Editing an antibody Fv against RaiA

The target was the ribosome-associated translation inhibitor RaiA from a Candidatus Woesearchaeota archaeon, possibly a single domain of it.

Target sequence (residues carry no prefix): MKLTQPIIQYYGLEDLSAIDQATVKKISADYHKKIQRSLGKQTSLKVHIKTHDTEGKKRKYSVVLTAVAADRTFTSHLADWDINRALHKTFKYLDREILKKKRPEDVGIGGKSQRGWPKKKK

Starting Fv (heavy chain H:, light chain L:, each numbered sequentially): VH: EVQLQQSGAELVKPGSSVKISCKTSGDTSTSYRMNWVKQSHGKSLEWIGNIRPYRGTTRYNQKFKGKATLTVDKSSSTAYIQLNSLTSEDSAVYYCAREYYSDDDPFVDYFKYWGQGTTLTVSS VL: DIVMTQSPASLSASVGDTVTITCRASEFIAFDLTWYQQKQGGSPQLLVYAASKRADAVPSRFSGSGSGTQFSLKINRLQPEDFGTYYCQHDFGFPVAFGGGTKLEIK

All structures and binding outcomes described here were computed predictions, not experimental measurements.

The first variant, H:Y101R/L:G93S, was compared with the starting design as the reference. H:Y101 in CDR-H3 had packed against the target's H52, while L:G93 in CDR-L3 had only grazed H48. The pair was predicted to impair binding and was dropped. No reliable pose emerged, so the loss of an aromatic ring beside H52 was only a possible cause.

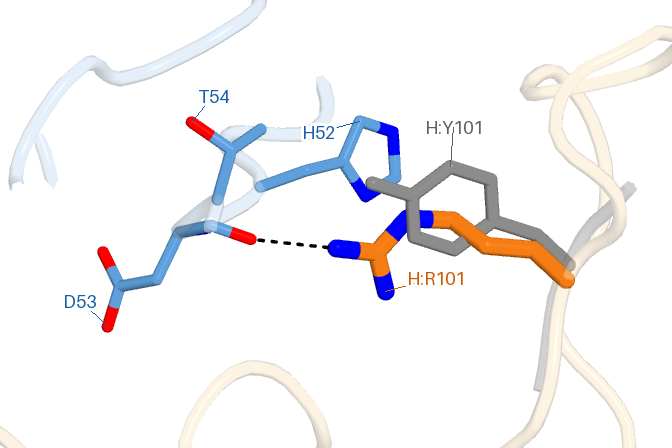
H:Y101R near H52, D53 and T54, with the old side chain gray, the new one orange and target residues blue. Each close-up shows one of several predicted models, with close polar atoms joined by dashes; only those that persist from model to model count as bonds in the text.

H:Y101R/L:F92K combined the same heavy-chain edit with replacement of L:F92, which had packed on H48 and hydrogen-bonded to it through its backbone. When these edits were introduced, the predicted complex was far weaker. The pose was again uncertain. Trading two rings for flexible cations may have suited this lysine-rich face poorly.

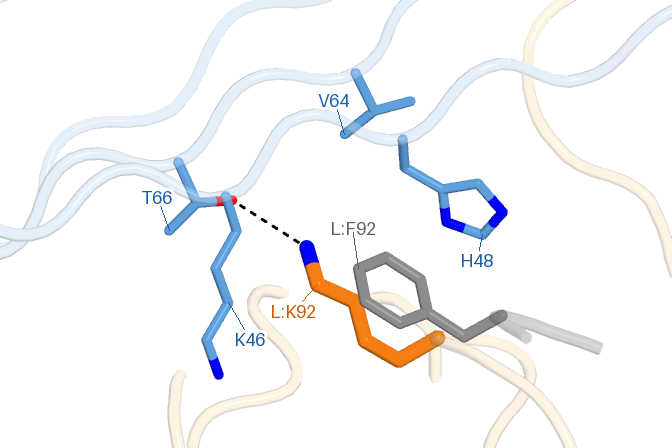
L:F92K near K46, H48, V64 and T66.

H:S31K/L:F31L altered the first CDR of each chain. H:S31 had brushed D53, T54 and E55, and L:F31 had rested on H77. The pair seemed inconsequential for predicted binding, and the reference stood. The lysine packed on D53 and T54, whereas the leucine made no lasting contact. Packing also grew at T75 and V64 and disappeared at K57, so gains and losses may have cancelled.

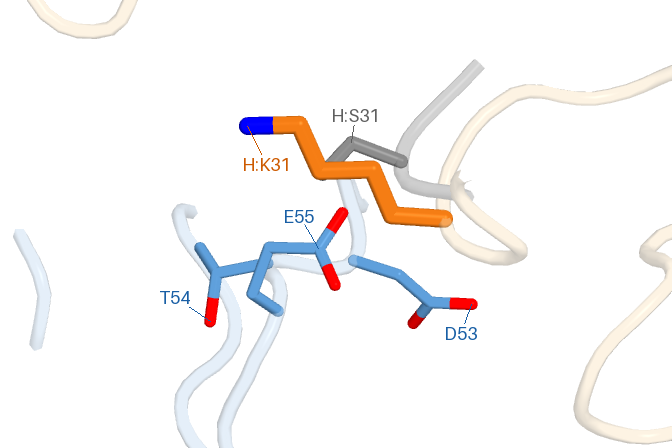
H:S31K near D53, T54 and E55.

H:D109L/L:F94I edited both third CDRs. H:D109 had formed a salt bridge with K50 and both packed on and hydrogen-bonded to H52, while L:F94 had scarcely reached E14. These edits were expected to weaken binding and were set aside. The model gave no dependable pose, but a leucine side chain could have supplied neither the charge nor the hydrogen bond.

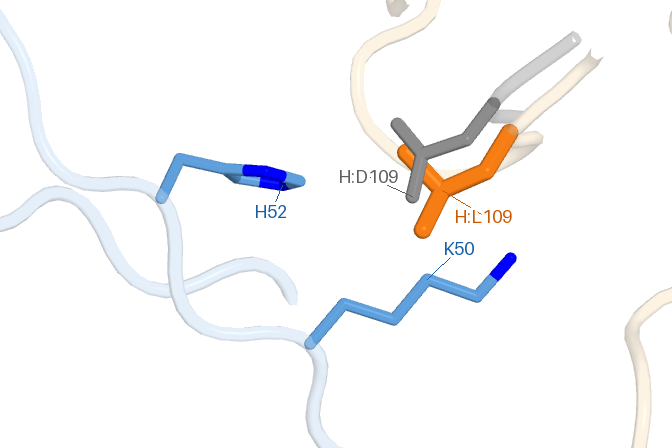
H:D109L near K50 and H52.

H:S31N/H:Y54R replaced the serine at the edge of D53, T54 and E55, together with a CDR-H2 tyrosine that had lain against K57. With both in place, the modelled complex was tighter, and this variant became the reference. H:N31 packed on D53 and T54, H:R54 packed on D53 and hydrogen-bonded to the T54 backbone, and L:F92 picked up V64. Hydrogen-bond donors plausibly suited this acidic, polar stretch, although neither edit was tested alone.

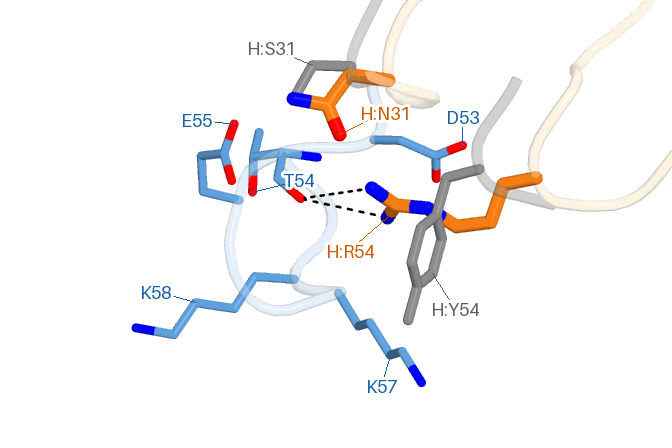
H:Y54R and H:S31N near D53, T54, E55 and K57.

L:G93L/L:F94D changed neighbors in CDR-L3. The glycine had made no stable contact, and the phenylalanine had skimmed E14. The pair appeared strongly unfavorable to predicted binding and was discarded. L:L93 packed on Y11, but L:D94 sat near the like-charged E14, and the Fv shifted, with H:F107 losing L78 and A79. Added bulk, repulsion or both may have displaced it.

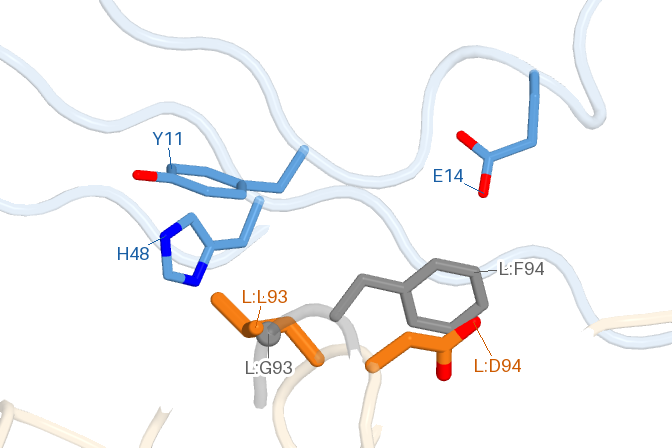
L:G93L and L:F94D near Y11, E14 and H48.

L:E27Y/L:F94Y put tyrosines in place of a CDR-L1 glutamate, which had made a salt bridge with K46 in the reference, and the phenylalanine near E14. This was predicted to impair binding severely, leaving the reference unchanged. L:Y27 merely packed on K46, and L:Y94 still hardly met E14. The lost ion pair was a likely contributor, even though H:D109 regained its bridge to K50.

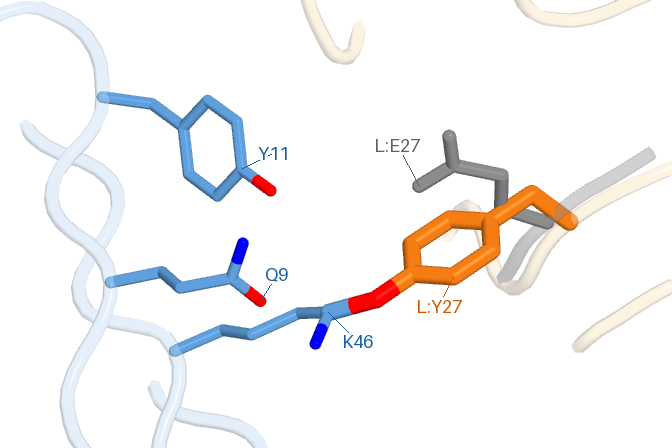
L:E27Y near Q9, Y11 and K46.

H:Y101F/H:P106E lay wholly within CDR-H3. The tyrosine had packed on H52 and hydrogen-bonded to the D53 backbone. The proline had packed on A79, with backbone hydrogen bonds to H52 and S62. When the pair was introduced, the computed complex was much weaker, and it was not kept. Without a trustworthy pose the cause remained open, but the edits removed both a hydroxyl and a ring that may have held the loop in shape.

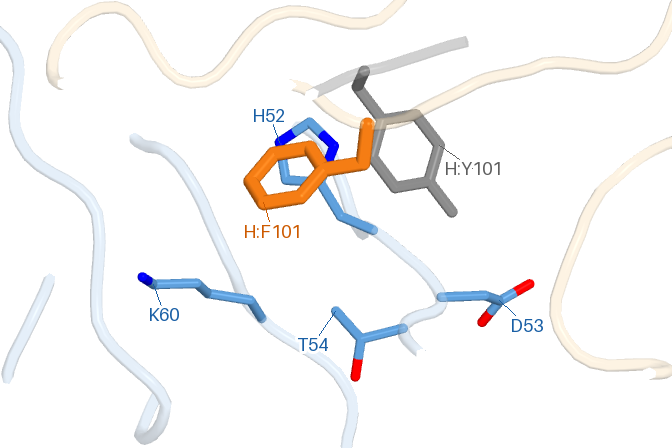
H:Y101F near H52, D53, T54 and K60.

H:Y101W/H:F107Y enlarged the same tyrosine and added a hydroxyl to H:F107, which had packed on S62, H77, L78 and A79 and made a backbone hydrogen bond to K50. The edits seemed to matter little for predicted binding and were not adopted. The tryptophan spanned H52, D53 and T54 and hydrogen-bonded to H52, while H:Y107 lost only S62. H:D109 gave up H52 for K50, and H:D103 engaged K60, suggesting an even exchange of contacts.

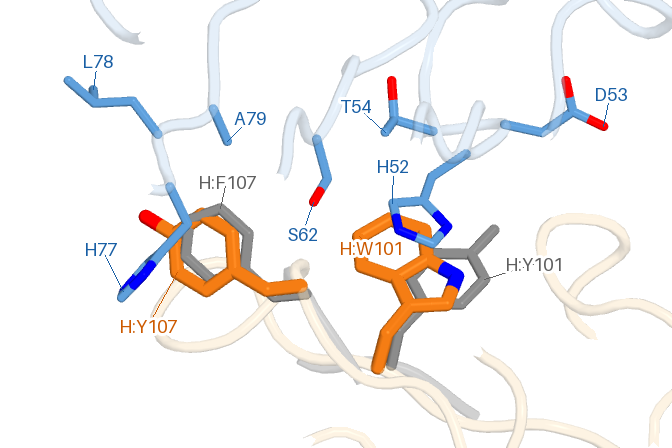
H:F107Y and H:Y101W near H52, D53, T54, H77, L78 and A79.

H:R52S/L:G93F shortened a CDR-H2 arginine that had formed salt bridges with D15 and D53 and hydrogen-bonded to the T51 backbone, and gave a ring to a glycine that had lacked a steady partner. The combination was expected to harm binding greatly and was rejected. The serine barely reached D53, although H:R33 took over D15 and T51. L:F93 packed on Y11 and H48, but the H:P106 bond to S62 and the L:E27 bridge to K46 vanished. New packing apparently could not repay these polar losses.

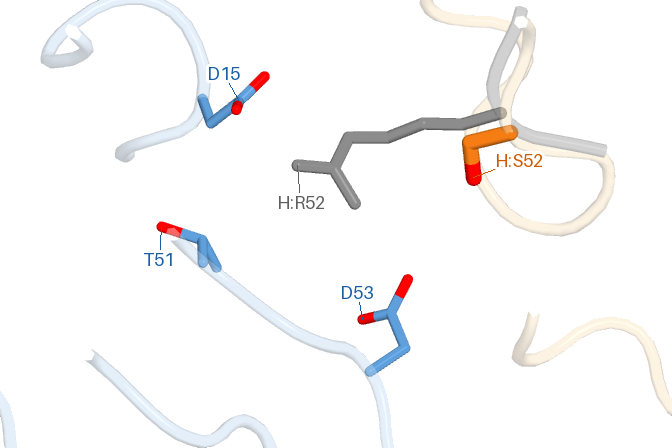
H:R52S near D15, T51 and D53.

H:Y101W/H:D103L revisited the tyrosine beside H52 and D53 and replaced a CDR-H3 aspartate that had no persistent contact in the reference. With these edits, the predicted complex was tighter, giving a new reference. H:W101 covered H52, D53 and T54, while H:L103 packed on K60 and W81 and made a backbone hydrogen bond to K60. Burying nonpolar surface on the indole of W81 and the lysine's aliphatic stem may have outweighed contacts lost by H:R54 and H:R59. Tryptophan had also appeared in a neutral variant, which pointed toward the leucine without isolating it.

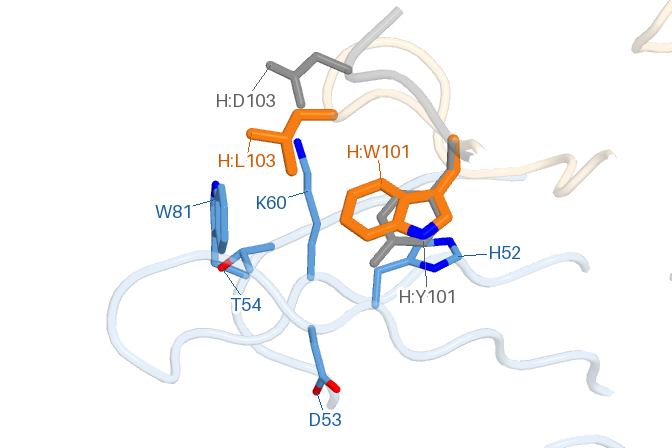
H:Y101W and H:D103L near H52, D53, T54, K60 and W81.

H:R52F/H:L103D exchanged the arginine bridging D15 and D53 for a ring and returned the leucine on K60 and W81 to aspartate. The pair appeared unfavorable to modelled binding, and the reference was retained. H:F52 only packed on D53. H:D103 kept W81 and the backbone bond but no longer packed on K60. Either the lost salt bridges or the reduced packing could have been responsible.

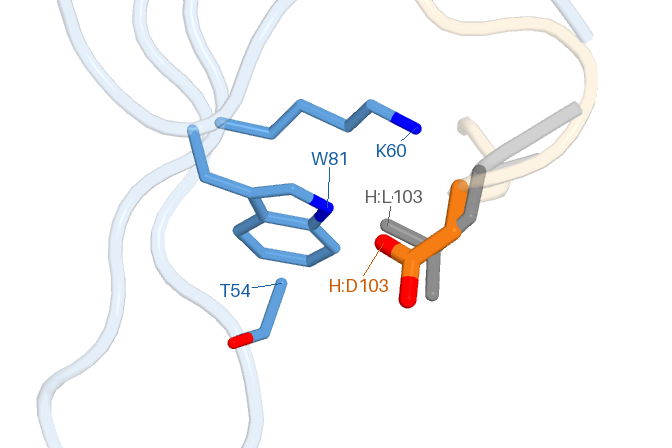
H:L103D near T54, K60 and W81.

H:R52Q/L:A30W neutralized the same arginine and enlarged a CDR-L1 alanine that had just touched V64. This was predicted to weaken binding sharply and was not carried forward. No convincing pose was obtained. Glutamine could not form salt bridges, and the rigid indole may have crowded the target's sheet.

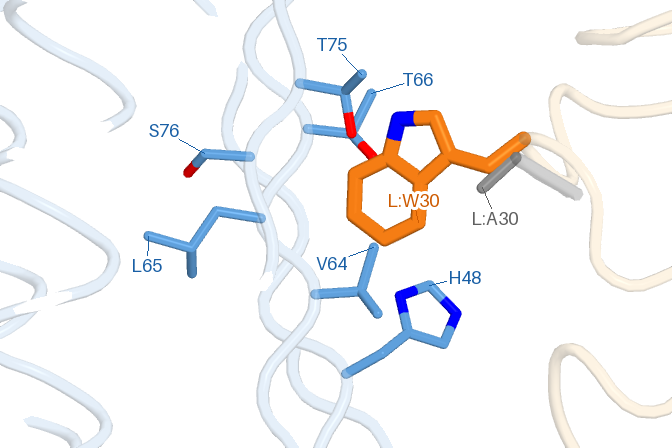
L:A30W, laid onto the earlier design's pose, near H48, V64, T66 and T75.

H:F107Y/L:D32R changed the ring lying on S62 and H77 through A79, along with a CDR-L1 aspartate paired with K50. When both were introduced, the computed complex was weaker, so the reference remained. H:Y107 kept its packing and hydrogen-bonded to the A79 backbone, but L:R32 pressed a positive charge against K50, and both H:Y107 and L:D91 lacked the earlier backbone bonds to that lysine. Charge reversal was the likelier culprit, since H:F107Y had been tolerated in another pairing.

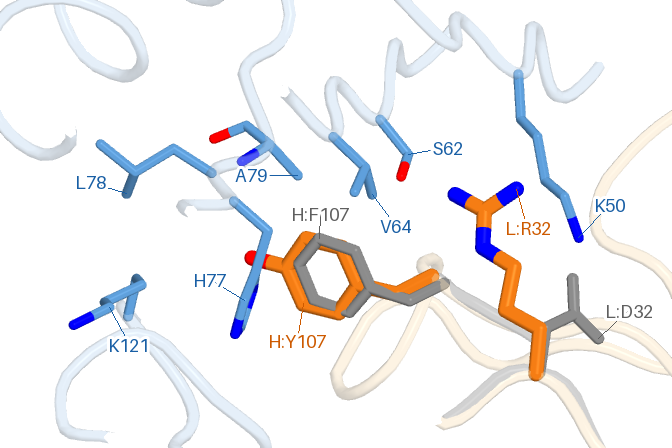
H:F107Y and L:D32R near K50, S62, H77, L78 and A79, with the old binder laid onto the new pose.

L:A30R/L:F94D replaced the alanine bordering V64 and a phenylalanine that by then had no steady contact. The pair seemed favorable to predicted binding and became the reference. L:R30 packed on V64, presumably through its flexible stem, and H:D109 regained its bridge to K50, although L:F31 lost H77 and L:D91 its bond to K50. L:D94 only brushed Y11, with no sign of the earlier repulsion from E14. Its presence in both a better and a much worse variant showed why paired edits needed cautious reading.

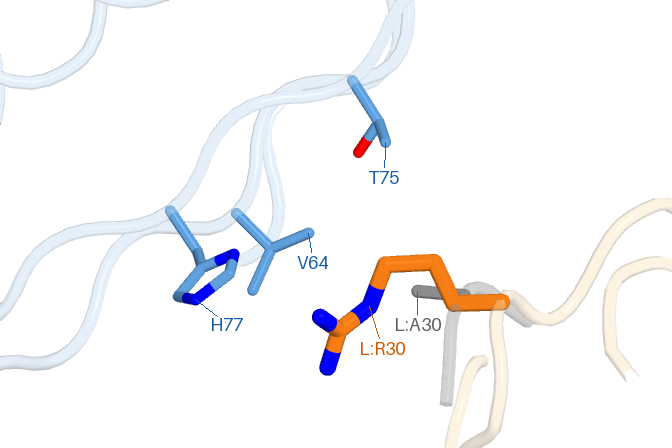
L:A30R near V64, T75 and H77.

The best design overall carried H:S31N/H:Y54R/H:Y101W/H:D103L/L:A30R/L:F94D. It had a confidently modelled interface and was predicted to bind far better than the start.

Its sequence was: VH: EVQLQQSGAELVKPGSSVKISCKTSGDTSTNYRMNWVKQSHGKSLEWIGNIRPRRGTTRYNQKFKGKATLTVDKSSSTAYIQLNSLTSEDSAVYYCAREYWSLDDPFVDYFKYWGQGTTLTVSS VL: DIVMTQSPASLSASVGDTVTITCRASEFIRFDLTWYQQKQGGSPQLLVYAASKRADAVPSRFSGSGSGTQFSLKINRLQPEDFGTYYCQHDFGDPVAFGGGTKLEIK

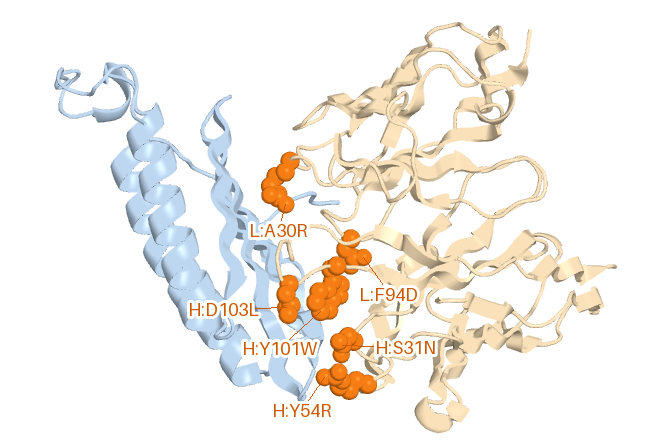
The whole final complex, with the target pale blue, the binder pale orange and side chains that differ from the start as orange spheres.

Taken together, the predictions favored matched charges around an aromatic core. They favored arginine at H:52 for D15 and D53, and acids at H:109 and L:32 for K50 and at L:27 for K46. Rings suited H:101 on H52, H:107 on H77 through A79, and L:92 on H48 and V64, with proline retained at H:106. At the margins, the better designs had hydrogen-bonding side chains at H:31 and H:54 for D53 through E55, leucine at H:103 for K60 and W81, and arginine at L:30 over V64.

The predictions argued against removing those salt bridges, placing a cation beside K50, swapping the rings at H:101 or L:92 for basic residues, or enlarging L:G93. Because every variant changed two residues, these preferences were inferences from pairs, firmest where several variants agreed, as at H:R52 and L:G93.